# Mutations in a minibinder designed against bacterial ribonuclease H

Target, bacterial ribonuclease H: MGDVVTVFTDGACSGNPGPGGWGWAVSPDGLPSGAGSEANTTNQRMELAAVLEALRALTPEYSAVHVVSDSTYVVNCFRDGWWKKWKRNGWKNSKREPVANVDLWEPLIELVTTNEISFEWVKGHSGNPMNDFVDELAVAAAQQVE

Starting binder: NRKERVYRELEREMEVEFEEIERKFVEDGEDQMELFMDFDNFQDKMSDALEELAPDLSSSEKKEIFNRVADKFESRLRRLIREAQQ

Here is the predicted structure of the unmutated complex.
Amino acid sequence: MGDVVTVFTDGACSGNPGPGGWGWAVSPDGLPSGAGSEANTTNQRMELAAVLEALRALTPEYSAVHVVSDSTYVVNCFRDGWWKKWKRNGWKNSKREPVANVDLWEPLIELVTTNEISFEWVKGHSGNPMNDFVDELAVAAAQQVE
Amino acid sequence: NRKERVYRELEREMEVEFEEIERKFVEDGEDQMELFMDFDNFQDKMSDALEELAPDLSSSEKKEIFNRVADKFESRLRRLIREAQQ
């Protein structure tokens, strides 16, 4: 067991769908960090992308990653184990329609289940400097594709 | 006072948004993951609405108002989830 690294993640999107961005940054110094954008996306996709890209960058370098997110959508999937239900039912929601964002969920779940990953939810706009920092990264990235 | 007026106005605006989330979950059969997705979008809309209502308030004042309204609707969200599990 090596050290646990803590990463904050956030997504932003102007409209739904619309221009979006994602960001992640390691606490407390804000480095390493990453950001990216997509011209026609949703907030949920950017929240997922932030976590996915953070884990892709960090799991090769650290033995454990603690993800801090203000997304109830992302965090509760793992806390409540909804991904297990989806795998059993062929990725269908309660209306037997395809679950949204499967293309991002599948690689994310693979990383979470094959590495030591934990999740913490924080209230957005709580004044946490790291949450504010990653929000700014995501917003700035979104503005580049407007 | 001004903060209290902004709080009440924000709460009133967000009540309309939350009623739609509640309808989707209760009446349209959306599951908890869809509810969480809607609630994340709800909080983003609330942040935007607060900036429009009171762009000149300090960050501290906006955080206070936002959190007060968010706590109310988060409590209602948790109640919806509990009732669905009964």
């Amino acid at each position: 067991m090596g050290d646990v690294v803590t990463v904050f993640t956030d997504g932003a999107c102007s409209g739904n769908p619309g221009p979006g961005g994602w960001g992640w940054a390691v606490s407390p110094d804000g480095l390493p960090s990453g950001a990216g954008s997509e011209a026609n996306t949703t907030n949920q996709r950017m929240e997922l992308a932030a976590v996915l890209e953070a884990l892709r960058a960090l799991t090769p370098e650290y033995s454990a990653v603690h993800v801090v997110s203000d997304s109830t959508y992302v965090v509760n999937c793992f806390r409540d184990g909804w991904w297990k239900k989806w795998k059993r039912n062929g990725w269908k929601n309660s209306k037997r329609e395809p679950v949204a964002n499967v293309d991002l969920w599948e690689p994310l779940i693979e990383l979470v289940t094959t590495n030591e990953i934990s999740f913490e939810w924080v209230k957005g706009h709580s004044g946490n400097p790291m949450n504010d920092f990653v929000d700014e990264l995501a917003v700035a990235a979104a503005q580049q594709v407007e | 006072n001004r903060k209290e007026r902004v709080y009440r106005e924000l709460e009133r605006e967000m009540e309309v948004e939350f009623e739609e989330i509640e309808r989707k979950f209760v009446e349209d059969g959306e599951d908890q993951m869809e509810l969480f997705m809607d609630f994340d979008n709800f909080q983003d809309k609330m942040s935007d609405a607060l900036e429009e209502l009171a762009p000149d308030l300090s960050s501290s004042e906006k955080k206070e108002i936002f959190n007060r309204v968010a706590d109310k609707f988060e409590s209602r969200l948790r109640r919806l989830i509990r009732e669905a599990q009964q």

All structures were modelled, and the effects on binding were predicted from those models rather than measured.

## 1. Positions 30 and 34

The first mutant changed binder glutamate 30 to tyrosine and glutamate 34 to isoleucine. Glu30, in a loop, had grazed target Ser94 and Lys95, while Glu34, in helix 2, had hydrogen-bonded to target Asn93. Of the two designs, the starting one was predicted to bind far better and was retained. The mutant could not be placed reliably on the target. Isoleucine cannot make that hydrogen bond, but either mutation could have been responsible.

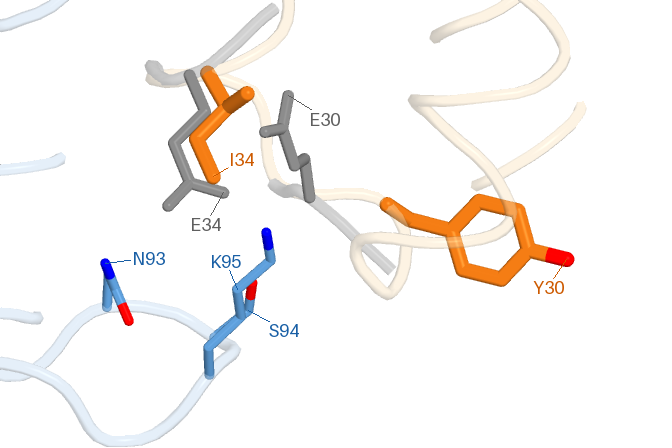
Glutamate 30 to tyrosine and glutamate 34 to isoleucine near target Asn93, Ser94 and Lys95, with old side chains gray, new ones orange and target residues blue. Dashes in these pictures mark polar contacts in a single prediction; some don't hold up in repeat predictions, and the text doesn't count them.

## 2. Positions 36 and 66

Binder phenylalanine 36 was changed to serine and phenylalanine 66 to tyrosine. Phe36 had rested against target Thr72, Tyr73 and Asn76, and Phe66, in helix 3, against target His125. The mutations improved predicted binding, making this the best design so far. Ser36 kept a main-chain hydrogen bond to target Thr72, added a hydrogen bond to Asn76 and touched Trp82. Tyr66 stayed against target His125 and hydrogen-bonded to the Gly124 backbone. Either new hydroxyl may have helped.

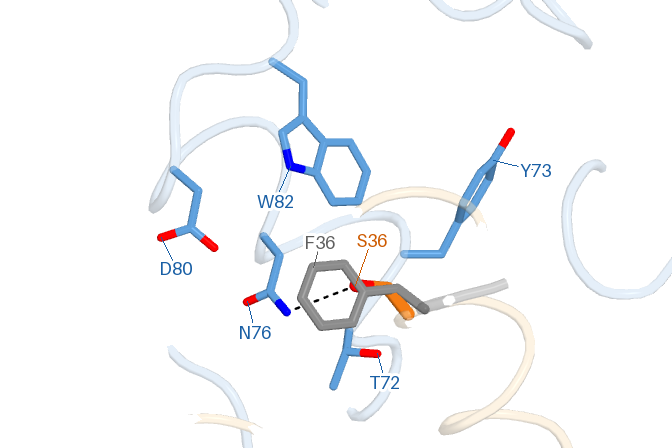
Phenylalanine 36 to serine, with target Thr72, Tyr73, Asn76, Asp80 and Trp82.

## 3. Positions 30 and 39

Binder glutamate 30 was changed to asparagine and phenylalanine 39 to leucine. Glu30 had brushed target Lys95, and Phe39 had leaned on target Thr72. The mutant was expected to grip the target far more loosely than the best design so far and was dropped. Asn30 made no lasting contact, Leu39 scarcely reached Thr72, and helix 3 lost packing around binder positions 66 and 67. The smaller leucine may have supported the interface less well, although it was not tested alone.

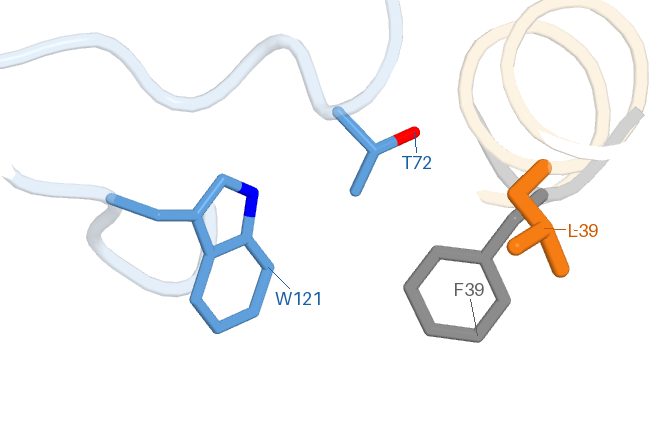
Phenylalanine 39 to leucine, with target Thr72 and Trp121.

## 4. Position 63

Binder lysine 63, which lay against target Ser126 and Gly127, was changed to histidine. Compared with the best design so far, the mutant was the better predicted binder and replaced it. His63 touched the same target residues, so the contacts did not explain the gain. A compact ring may suit this loop better than a long, flexible, charged chain.

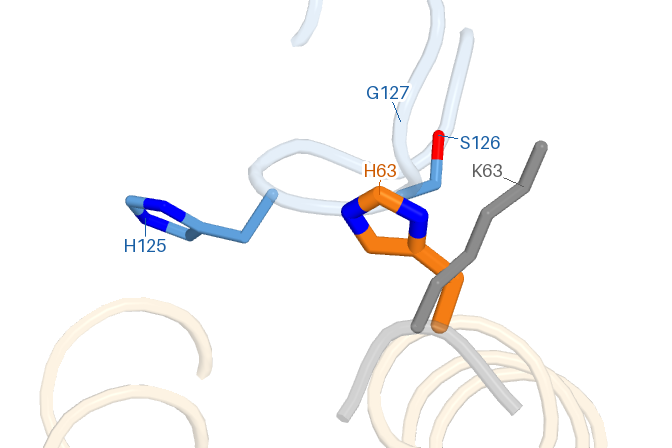
Lysine 63 to histidine, with target His125, Ser126 and Gly127.

## 5. Positions 36 and 43

Binder serine 36 was changed to tyrosine and glutamine 43 to alanine. Ser36 had hydrogen-bonded to target Thr72 and Asn76, and Gln43 to the backbone of target Asp70. Predicted binding improved, and both mutations were carried forward. Tyr36 lay across target Thr72, Tyr73 and Asn76, as the original phenylalanine had, and also hydrogen-bonded to Asp80. Binder Met33 regained contact with target Cys77 and Trp105, while Ala43 only skimmed target His125. A ring bearing a hydroxyl plausibly combined packing with polar bonding, though the alanine may also have contributed.

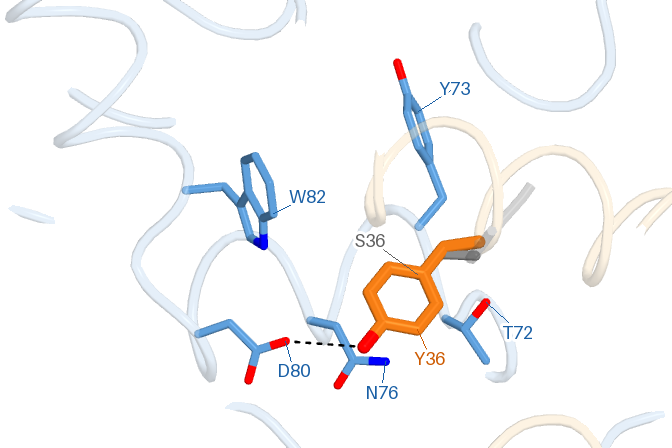
Serine 36 to tyrosine, with target Thr72, Tyr73, Asn76, Asp80 and Trp82.

## 6. Positions 40 and 66

Binder aspartate 40 was changed to tyrosine and tyrosine 66 to leucine. Asp40 had hydrogen-bonded to target Ser71 and Thr72 and to the backbone of Thr72 and Tyr73. Tyr66 had rested against target Lys123 and His125. The modelled grip was far weaker than that of the best design so far, and the mutant was discarded. No dependable binding arrangement emerged. A bulky ring probably could not replace the closely fitted carboxylate, and losing the ring at position 66 may have added to the cost.

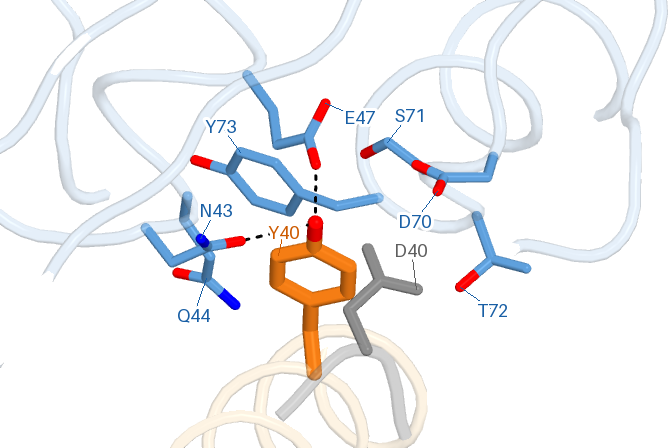
Aspartate 40 to tyrosine, with target Gln44, Ser71, Thr72 and Tyr73 among the surrounding residues.

## 7. Positions 30 and 47

Binder glutamate 30 was changed to isoleucine and serine 47 to glycine. Glu30 had lightly touched target Ser94 and Lys95, and Ser47 had hydrogen-bonded to target His125. The best design so far remained the better predicted binder. Ile30 stayed peripheral, Gly47 hardly met His125, and binder Glu34 lost its hydrogen bond to target Asn93. Glycine may have cost both packing and stability in helix 2, or isoleucine may have disturbed the binder loop.

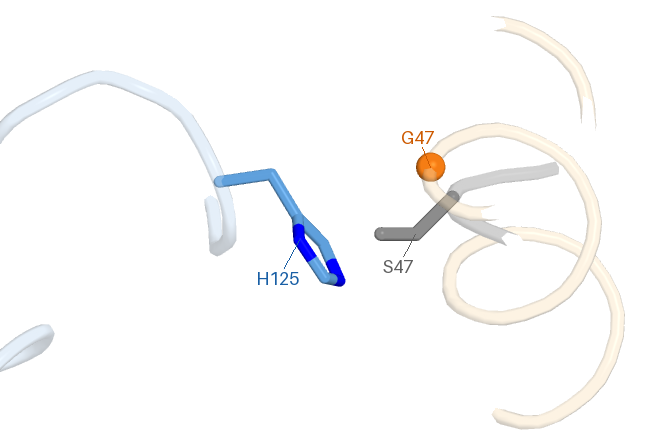
Serine 47 to glycine, with target His125.

## 8. Positions 33 and 39

Binder methionine 33 was changed to alanine and phenylalanine 39 to histidine. Met33 had nestled among target Tyr73, Cys77, Trp82, Trp86 and Trp105, whereas Phe39 had only grazed target Thr72. The pair sharply reduced predicted binding and was not kept. Ala33 reached only target Trp82 and Trp86, and His39 made no stable target contact. Leaving the hydrophobic pocket largely empty was the likelier cause, although a polar ring at position 39 could also have hurt.

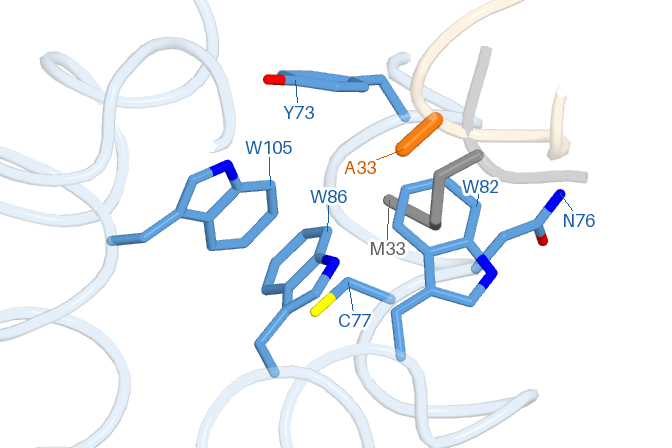
Methionine 33 to alanine, with target Tyr73, Cys77, Trp82, Trp86 and Trp105.

## 9. Positions 36 and 44

Binder tyrosine 36 was changed to histidine and aspartate 44 to proline. Tyr36 had hydrogen-bonded to target Thr72 and Asp80, and Asp44 to target His125. This mutant was predicted to hold the target much more loosely than the best design so far and was set aside. His36 touched target Thr72, Tyr73 and Trp82 without those hydrogen bonds, and Pro44 just brushed target Asn16. Proline lacks a backbone amide hydrogen and may have distorted helix 2, consistent with binder Met33 losing contact with target Cys77 and Trp105.

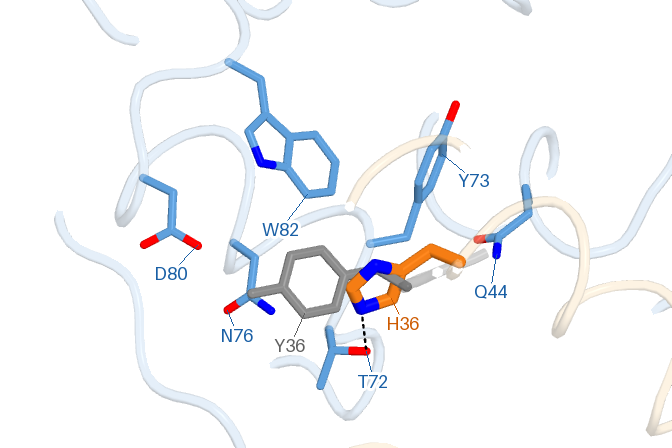
Tyrosine 36 to histidine, with target Thr72, Tyr73, Asn76, Asp80 and Trp82.

## 10. Positions 37 and 67

Binder methionine 37 was changed to isoleucine and asparagine 67 to aspartate. Met37 had contacted target Gln44 and Tyr73, and Asn67 had touched target Ser126. Neither the mutant nor the best design so far was clearly the better predicted binder, so the latter stayed. Ile37 preserved the packing but lost a main-chain hydrogen bond to target Gln44. Asp67 formed a salt bridge with target Lys123 while binder Glu74 lost its own, suggesting that the lysine merely exchanged partners.

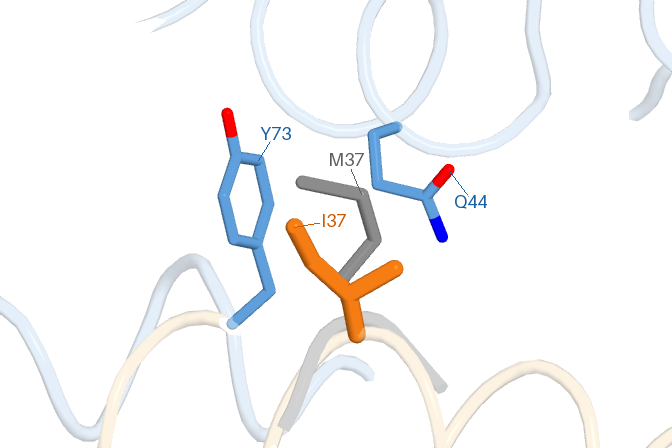
Methionine 37 to isoleucine, with target Gln44 and Tyr73.

## 11. Position 30

Binder glutamate 30, in slight contact with target Ser94 and Lys95, was changed to aspartate. The mutation did essentially nothing to predicted binding and was not adopted. Asp30 formed a salt bridge with target Lys95, but such a pair at the edge of an interface probably gains little over contact with water.

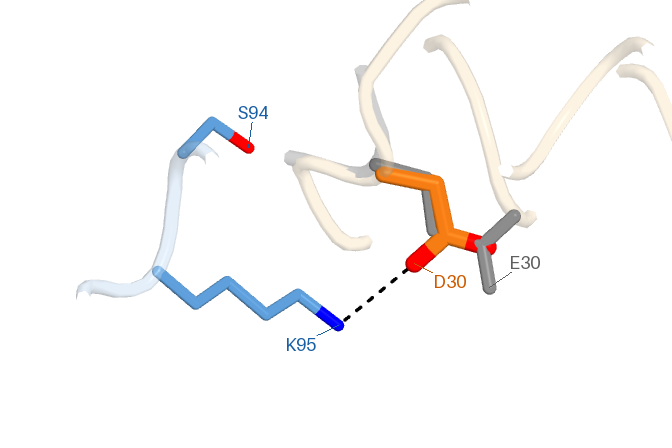
Glutamate 30 to aspartate, with target Ser94 and Lys95.

## 12. Positions 66 and 67

Binder tyrosine 66 and asparagine 67 were each changed to glutamate. Tyr66 had lain against target Lys123 and His125, and Asn67 against target Ser126. The mutant was expected to grip far more weakly than the best design so far and was dropped. Glu66 scarcely reached target His125, and Glu67 touched Lys123 without a salt bridge. Because an acid at position 67 had been tolerated in mutant 10, losing the aromatic ring was the more plausible cause.

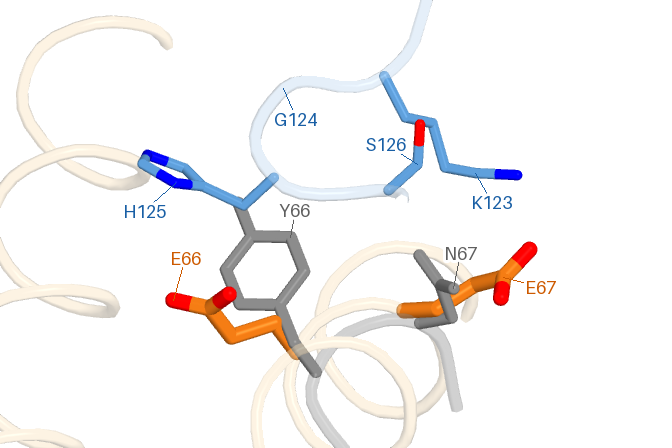
Tyrosine 66 to glutamate and asparagine 67 to glutamate, with target Lys123, Gly124, His125 and Ser126.

## 13. Position 40

Binder aspartate 40, hydrogen-bonded to target Ser71, Thr72 and Tyr73, was changed to glutamine. The best design so far was by far the better predicted binder and was retained. The mutant had no well-defined position on the target, and here a single mutation was responsible. Target Thr72 and Tyr73 begin a helix, where free backbone amides favor a nearby negative charge. The longer, neutral glutamine probably could not cap that helix as aspartate did.

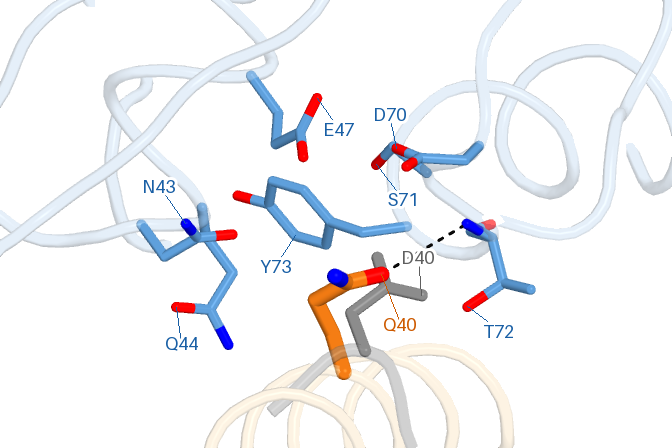
Aspartate 40 to glutamine, with target Gln44, Ser71, Thr72 and Tyr73 among the surrounding residues.

## 14. Positions 71 and 74

Binder aspartate 71 was changed to glycine and glutamate 74 to glutamine. Both acids had formed salt bridges with target Lys123, and Glu74 had also rested on target Trp121. The mutations reduced predicted binding and were not kept. Gln74 still met the tryptophan, but Gly71 only skimmed the lysine. Leaving target Lys123 without either acidic partner may explain the decline, and glycine may also have loosened helix 3.

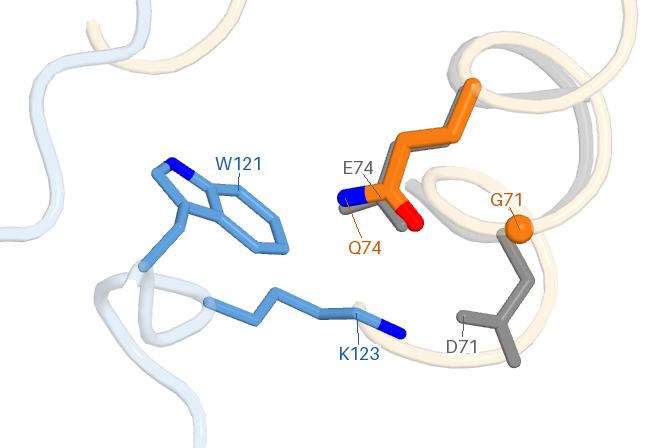
Aspartate 71 to glycine and glutamate 74 to glutamine, with target Trp121 and Lys123.

## 15. Positions 32 and 40

Binder glutamine 32 was changed to alanine and aspartate 40 to serine. Gln32 had touched target Trp82, and Asp40 had bonded to target Ser71, Thr72 and Tyr73. The computed grip was much looser than that of the best design so far, and the mutant was discarded. Ala32 kept its contact, whereas Ser40 only grazed target Gln44 and Ser71. Serine was probably too short, and lacked the charge, to sustain the hydrogen-bond network.

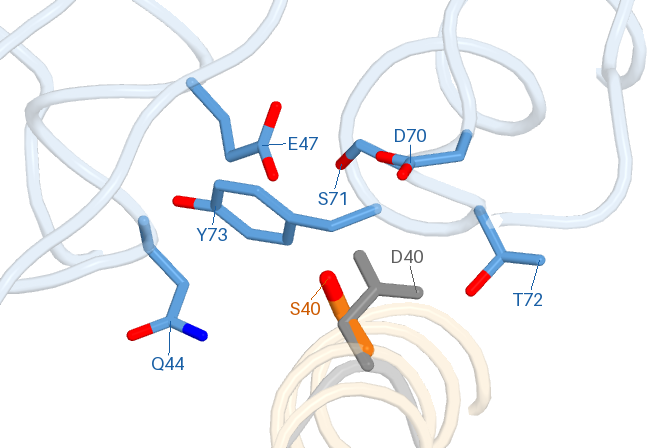
Aspartate 40 to serine, with target Gln44, Ser71, Thr72 and Tyr73 among the surrounding residues.

## 16. Positions 67 and 74

Binder asparagine 67 was changed to glycine and glutamate 74 to leucine. Asn67 had touched target Ser126, and Glu74 had contacted target Trp121 and paired with Lys123. The mutant was the better predicted binder and became the best design so far. Leu74 lay against target Trp121, and Gly67 made little contact. Binder His63 gained packing with target His125, as did Ala70 with target Lys123, although binder Asp44 and Ser47 lost their hydrogen bonds to His125. Leucine may have suited the tryptophan better while binder Asp71 still paired with the lysine, or glycine may have let helix 3 settle closer.

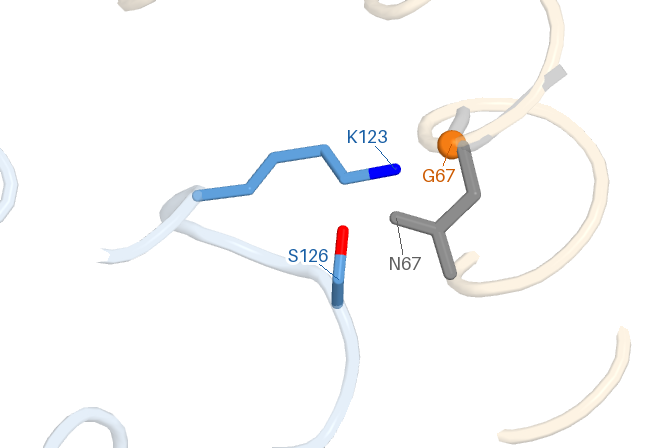
Asparagine 67 to glycine, with target Lys123 and Ser126.

## 17. Positions 47 and 52

Binder serine 47 was changed to alanine and glutamate 52 to lysine. Ser47 had rested against target His125, and Glu52 had made no persistent target contact. Predicted binding was essentially unchanged, and the best design so far stayed. Ala47 preserved the contact and Lys52 remained clear of the target, suggesting that a small side chain sufficed at position 47 even without a hydroxyl.

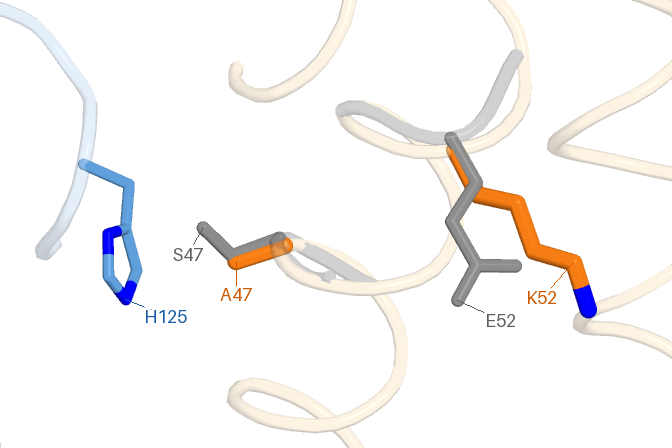
Serine 47 to alanine and glutamate 52 to lysine, with target His125.

## The final design

Mutant 16 was the best overall, with a confidently modelled interface and far better predicted binding than the starting design. It carried the new residues Tyr36, Ala43, His63, Tyr66, Gly67 and Leu74.

Final binder: NRKERVYRELEREMEVEFEEIERKFVEDGEDQMELYMDFDNFADKMSDALEELAPDLSSSEKHEIYGRVADKFLSRLRRLIREAQQ

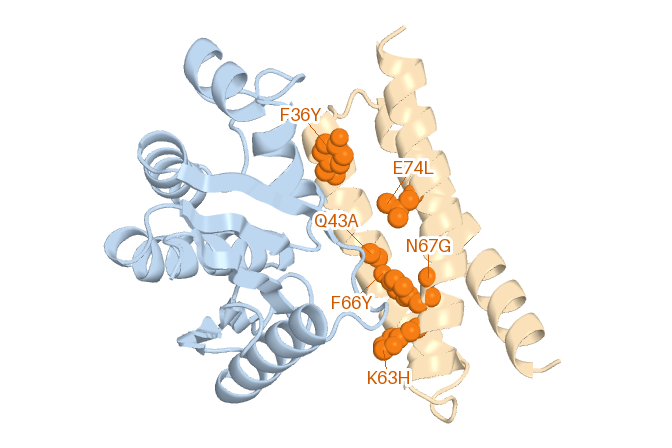
The final complex, with the target pale blue, the binder pale orange and side chains that differ from the start as orange spheres.

## What the predictions favor

On binder helix 2, the predictions favored aspartate at position 40 to cap the target helix at Thr72 and Tyr73, a long hydrophobic residue at 33 for the tryptophan-rich pocket, and tyrosine at 36 to cover target Tyr73 and reach Asp80. On helix 3, they favored histidine at 63 and an aromatic ring at 66 against the target's His125 loop, an acid at 71 for target Lys123, and leucine at 74 against target Trp121. Only the preferences at 40 and 63 were isolated by single mutations; the others were inferred from pairs.

The predictions argued most clearly against replacing binder Asp40. They also cautioned against shrinking Met33, replacing Phe39, removing the ring at 66, putting proline or glycine within helix 2, and leaving target Lys123 unpaired. An added salt bridge at the edge of the interface brought no predicted benefit.